# Substitutions in a minibinder against a ribonuclease P protein component

The target was the ribonuclease P protein component from unclassified Nitrospirota.

Target sequence: MKDIWIRSTWEYKKIYREGIKETGKRVIIYADQHEGEQSRFGIAVTRRIGKAVVRNRIKRVLREIIRKNLNHFQGGFNTAVVARVKIISSSFQEIENELLDLLKKSLGPKDP

Starting binder sequence: MRPFTEEQVERGLEEVRRRLAAILREFDIDFEEVRRRFLALQGREPTDAEVLDGAFVQLEIALADDPETLRRLEEIVEEVLGRR

Computed backbone of the complex, before any changes:
Amino acid sequence: MKDIWIRSTWEYKKIYREGIKETGKRVIIYADQHEGEQSRFGIAVTRRIGKAVVRNRIKRVLREIIRKNLNHFQGGFNTAVVARVKIISSSFQEIENELLDLLKKSLGPKDP
Amino acid sequence: MRPFTEEQVERGLEEVRRRLAAILREFDIDFEEVRRRFLALQGREPTDAEVLDGAFVQLEIALADDPETLRRLEEIVEEVLGRR
């Protein structure tokens, strides 16, 4: 399995400053296109969301959704997914539906 | 937030840290940790401007859902660093 996770502060900087923003009720997405084929993802869950246990659960949920659906979208994007407070009270299905809709808008479907 | 010269940042960075202390503490953002991570990733010491920028990237992420607060923080930085 390829490592698709963004870890460098400087990669996040470019995405937040230069990427195209799409805002949902539960997440905000910033997507920045690059010349490579592989898409990579970063997940941000701030302390305003809750305690560490809650934040780690949300990170896990978002990682699973991304990992499960990676092949449905165009490659070549570095994407940051930022959790909003409403995500805490949302079901897995609600989070998944919204995240996939936003990713489809931002990255586009794989078979354009 | 407008760009500042390296000299402006060097003169005012400590005052910026003091003015932003509450929000930096809320999100556990530490200028010394920013320096340390920069050094580990880049292999050289950051300038003060690079430290401020790194801290603000973290604030931008933390406050993505609160742009009004981010705007106020940027105004504080402009006030402190823009003085003569």
């Amino acid at each position: 399995m390829k490592d698709i996770w963004i870890r460098s502060t400087w990669e996040y900087k470019k995405i937040y400053r230069e990427g195209i923003k799409e805002t949902g009720k539960r997440v905000i997405i910033y997507a920045d296109q690059h010349e490579g084929e592989q898409s990579r993802f970063g997940i941000a869950v701030t302390r305003r969301i809750g305690k560490a246990v809650v934040r780690n659960r949300i990170k896990r949920v978002l990682r699973e959704i991304i990992r499960k659906n990676l092949n449905h979208f165009q490659g070549g994007f570095n994407t940051a997914v930022v959790a909003r407070v409403k995500i805490i009270s949302s079901s897995f299905q609600e989070i998944e539906n919204e995240l996939l809709d936003l990713l489809k808008k931002s990255l586009g479907p794989k078979d354009p | 937030m407008r760009p500042f010269t390296e000299e402006q940042v060097e003169r005012g960075l400590e005052e910026v840290r003091r003015r932003l202390a509450a929000i930096l503490r809320e999100f556990d953002i530490d200028f010394e940790e920013v320096r340390r991570r920069f050094l580990a990733l880049q292999g050289r010491e950051p300038t003060d401007a690079e430290v401020l920028d790194g801290a603000f990237v973290q604030l931008e992420i933390a406050l993505a859902d609160d742009p009004e607060t981010l705007r106020r923080l940027e105004e504080i930085v402009e006030e402190v660093l823009g003085r003569r």

All structures and binding outcomes described here were computed predictions, not measurements.

Step 1. E60D and L63Q altered binder helix 3, where E60 formed a salt bridge with target R17 and L63 grazed target R48. With both swapped in, the design ended up a weaker predicted binder. No reliable pose emerged, and either substitution could have been responsible. The starting sequence remained the working design.

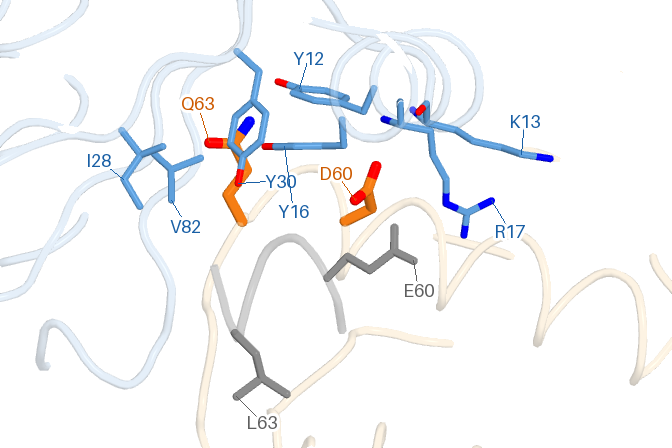
E60D and L63Q overlaid on the earlier pose near target Y16, R17 and Y30, with old side chains gray, new ones orange and target residues blue. Here and below, any dashes link polar atoms that lie close in one sampled model; the description keeps to bonds found in a majority of the models.

Step 2. E26V replaced a helix 1 glutamate that paired with target R48. When it was introduced, the prediction showed looser binding, and it was dropped. The binder could not be placed confidently, plausibly because valine cannot offset the arginine's positive charge.

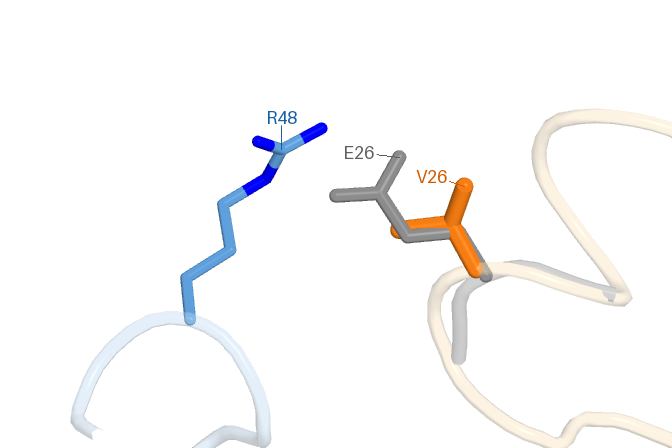
E26V beside target R48.

Step 3. L41Y changed a helix 2 leucine that lightly touched target W10. It gave an improved predicted affinity and entered the working design. Tyrosine packed against that tryptophan, suggesting that its larger, aromatic side chain covered the indole ring better.

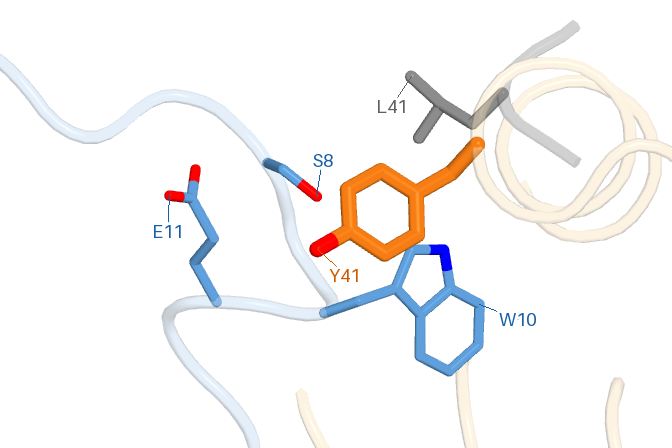
L41Y with target S8, W10 and E11.

Step 4. D53E and I61P altered helix 3, where D53 formed salt bridges with target K13 and R17, and I61 rested on target Y12 and Y16. Under this pair, predicted affinity moved sharply downward, and neither was kept. The pose became uncertain. Proline probably disrupted the helix and its hydrophobic packing, although the longer acid may have contributed.

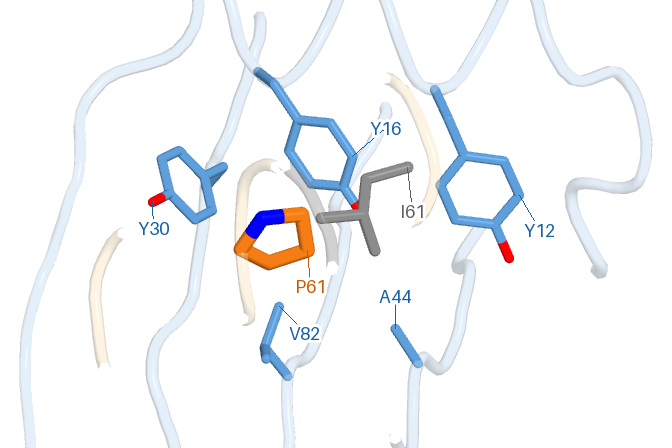
I61P near target Y12, Y16 and Y30.

Step 5. E26I and F27Y changed neighbors in helix 1 that engaged target R48, through a salt bridge and packing respectively. The computed verdict was strongly destabilizing for binding, and both were discarded. No dependable pose was found. Loss of the acid was again a likely factor, while tyrosine's share was unresolved.

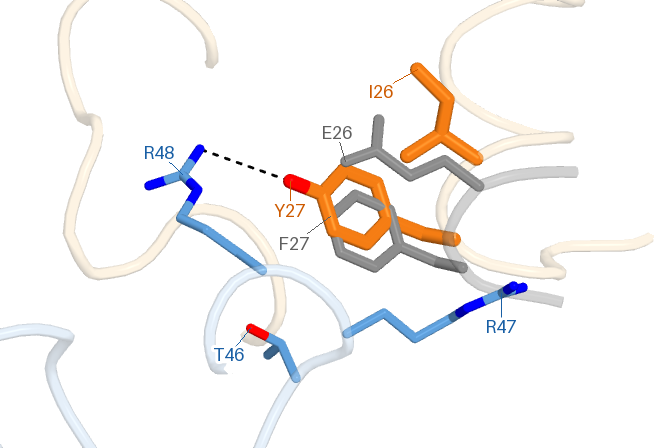
E26I and F27Y with target T46, R47 and R48.

Step 6. R37E and Q42L altered helix 2, where R37 skimmed target T9 and W10, and Q42 had no consistent contact. With these swapped in, the design ended up a stronger predicted binder, and both were retained. Binder E37 packed on target S8 and T9, hydrogen bonding to T9 and to the backbone of T9 and W10, while binder L42 lay against target W10. Binder F38 gained packing on target T9 and K13, as did binder D53 on that lysine. A carboxylate suits backbone amides and leucine suits an indole, so either could have helped.

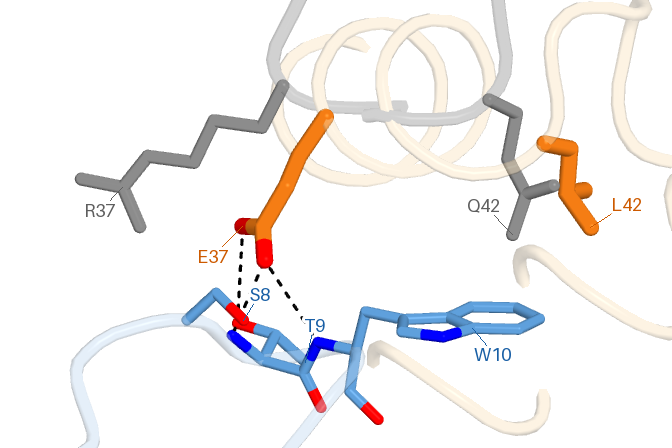
R37E and Q42L with target S8, T9 and W10.

Step 7. V34M changed a helix 2 residue without a stable contact, and E60G replaced a helix 3 acid paired with target R17. When they were introduced, the prediction showed tighter binding, and both were carried forward. Binder M34 reached target T9, while G60 only brushed target Y16 and Y30. Binder A64 settled on target Y30 and V82, and binder F27 on target T46. Binder F38 and D53 stopped packing on target K13, and binder A62 lost a backbone hydrogen bond to target T46. Methionine's reach, the room left by glycine, or both may have outweighed the lost salt bridge.

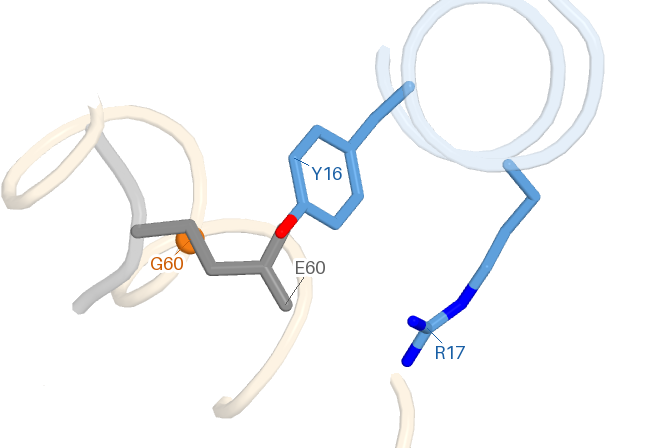
E60G beside target Y16 and R17.

Step 8. F38A shortened a helix 2 residue packed against target T9 and W10. It gave a compromised predicted affinity and was not kept. Alanine still touched target W10, and binder M34, Y41 and E50 gained contacts nearby, but binder E37 lost its packing and its hydrogen bond to the target T9 backbone. The phenyl ring probably helped seat this region.

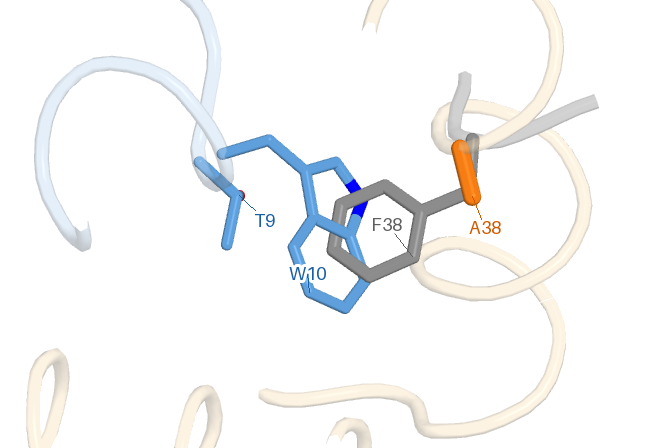
F38A beside target T9 and W10.

Step 9. E37R and Y41D replaced the glutamate bonded to the backbone of target T9 and W10 and the tyrosine lying on W10. Under these substitutions, predicted affinity moved downward, leaving the working design unchanged. Binder R37 scarcely reached target T9, while D41 hydrogen bonded to target S8 and the T9 backbone. Binder M34 and Q58 lost their hold on target T9. The new polar contacts apparently did not make up for the losses.

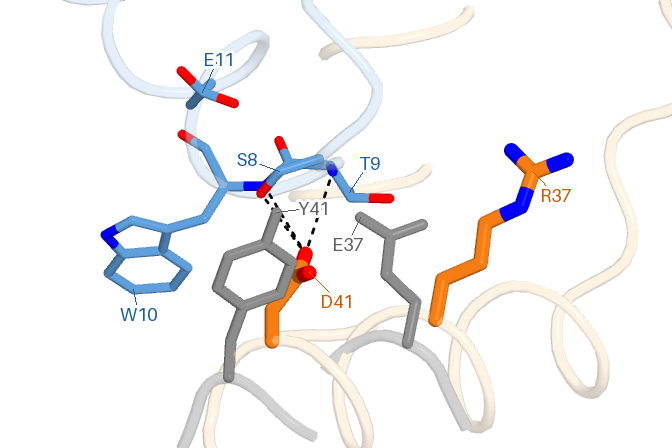
E37R and Y41D with target S8, T9, W10 and E11.

Step 10. Y41D alone replaced the ring resting on target W10. The computed verdict was strongly destabilizing for binding, and tyrosine stayed. Aspartate hydrogen bonded to target S8 and still touched W10, but binder M34, E37 and A64 lost contacts with target T9, the W10 backbone and V82, respectively. A small acid was probably a poor partner for the indole. Repulsion from binder E37 might explain the larger penalty than in step 9, though the contacts did not establish this.

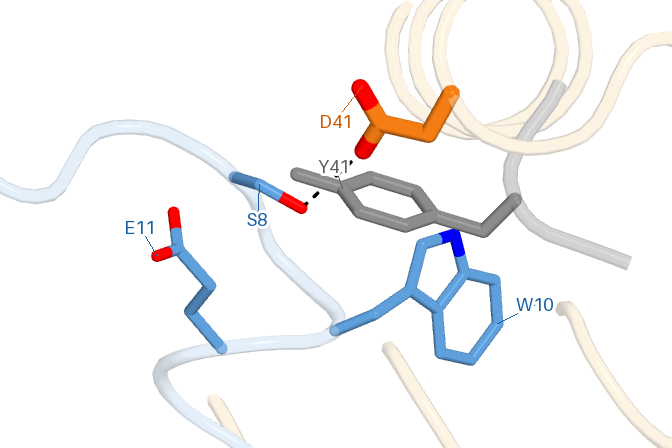
Y41D with target S8, W10 and E11.

Step 11. D53Q replaced the helix 3 aspartate that bridged target K13 and R17. With glutamine swapped in, the design ended up a much weaker predicted binder and was set aside. It had no reliable pose, suggesting that a neutral amide could not stand in for a negative charge between two basic side chains.

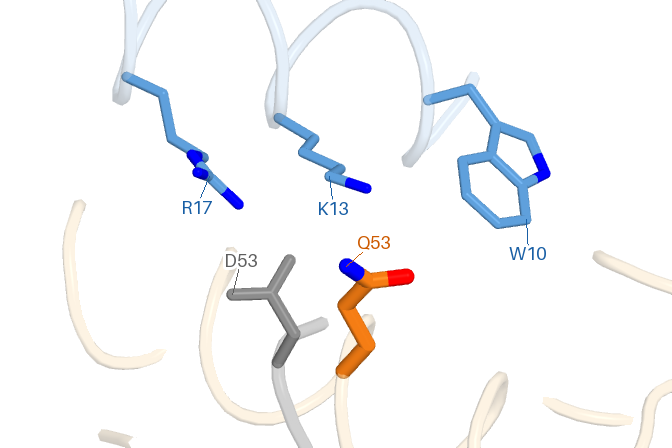
D53Q with target W10, K13 and R17.

Step 12. D53F and D66A changed the same aspartate and a loop aspartate paired with target R48. When both were introduced, the prediction showed far looser binding, and neither was retained. Placement was uncertain, probably because charge pairing was removed at two basic patches, although D66A was not assessed separately.

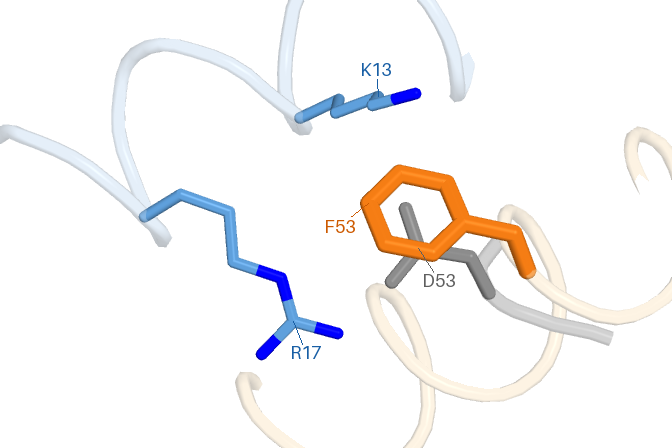
D53F overlaid on the earlier pose beside target K13 and R17.

Step 13. L63E in helix 3 and L70M in helix 4 replaced leucines in marginal contact with target R48 and Y16, respectively. They gave a severely compromised predicted affinity and were dropped. No convincing pose emerged, which such faint contacts did not explain. The leucines may have supported the binder's own fold.

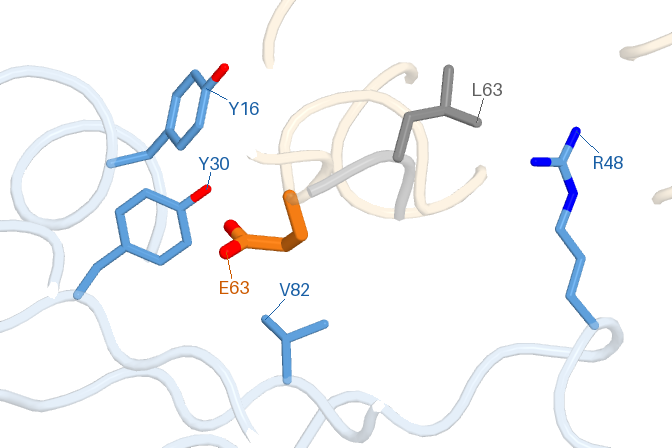
L63E overlaid on the earlier pose near target Y16, Y30, R48 and V82.

Step 14. A62D changed a helix 3 alanine that grazed target T46, and D65N a loop aspartate that packed and formed a salt bridge with target R84. Under this pair, predicted affinity moved steeply downward, and both were discarded. The pose was unresolved. Losing the salt bridge or forcing a charge into a tight space could have been responsible.

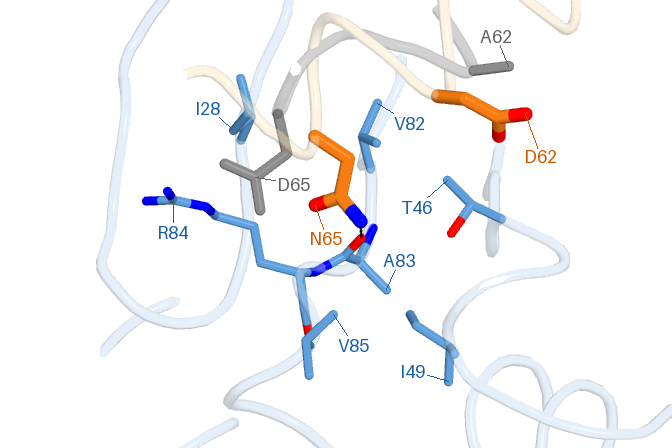
A62D and D65N near target T46, V82 and R84.

Step 15. D53Q and L63Y replaced the acid paired with target K13 and R17 and the leucine that brushed target R48. The computed verdict was strongly destabilizing for binding, and the working design stood. No trustworthy pose was obtained. D53Q had done the same alone, so the missing charge was probably sufficient.

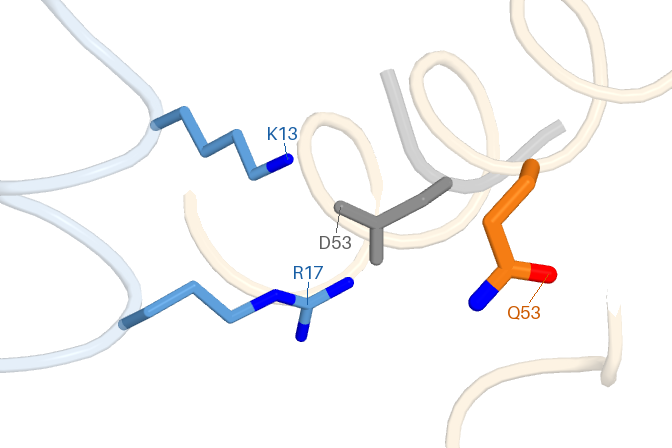
D53Q overlaid on the earlier pose beside target K13 and R17.

Step 16. G60S and A62P altered helix 3, where G60 lightly touched target Y16 and Y30, and A62 skimmed target T46. When they were introduced, the prediction showed much looser binding, and neither was kept. The binder lacked a well-defined pose. Proline probably distorted the helix, and any effect of serine could not be separated.

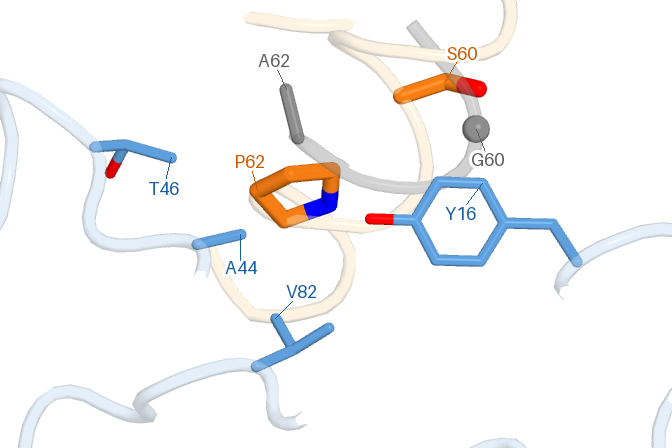
G60S and A62P with target Y16, A44, T46 and V82.

The best design was that of step 7, carrying V34M, R37E, L41Y, Q42L and E60G. It had a confidently modelled interface and was predicted to bind far better than the start.

Final binder sequence: MRPFTEEQVERGLEEVRRRLAAILREFDIDFEEMRREFLAYLGREPTDAEVLDGAFVQLGIALADDPETLRRLEEIVEEVLGRR

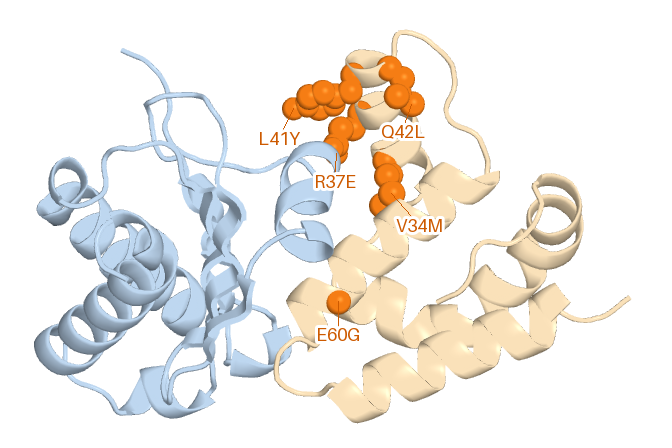
The final complex, with the target pale blue, the binder pale orange and side chains that differ from the start as orange spheres.

Overall, the predictions favored acids facing the target's basic residues: binder D53 at target K13 and R17, E26 and D66 at target R48, D28 at target R47, and D65 at target R84. Of these, D53 and E26 had the support of single substitutions. Around target T9 and W10, they favored aromatic rings at binder positions 38 and 41, along with a hydrogen-bond-accepting E37 and hydrophobic M34 and L42, each of those three having arrived in a paired change. Binder Q58 added a hydrogen bond to target T9. Nonpolar side chains completed the interface, with binder F27 on target T46 and R48, V57 and I61 on target Y12 and Y16, and A64 on target Y30 and V82. The salt bridge from binder position 60 was dispensable, at least with glycine there alongside M34.

The predictions disfavored neutralizing binder E26 or D53 and trading the rings at 38 or 41 for small side chains. On the evidence of paired changes only, they also disfavored proline in helix 3 and replacement of binder L63.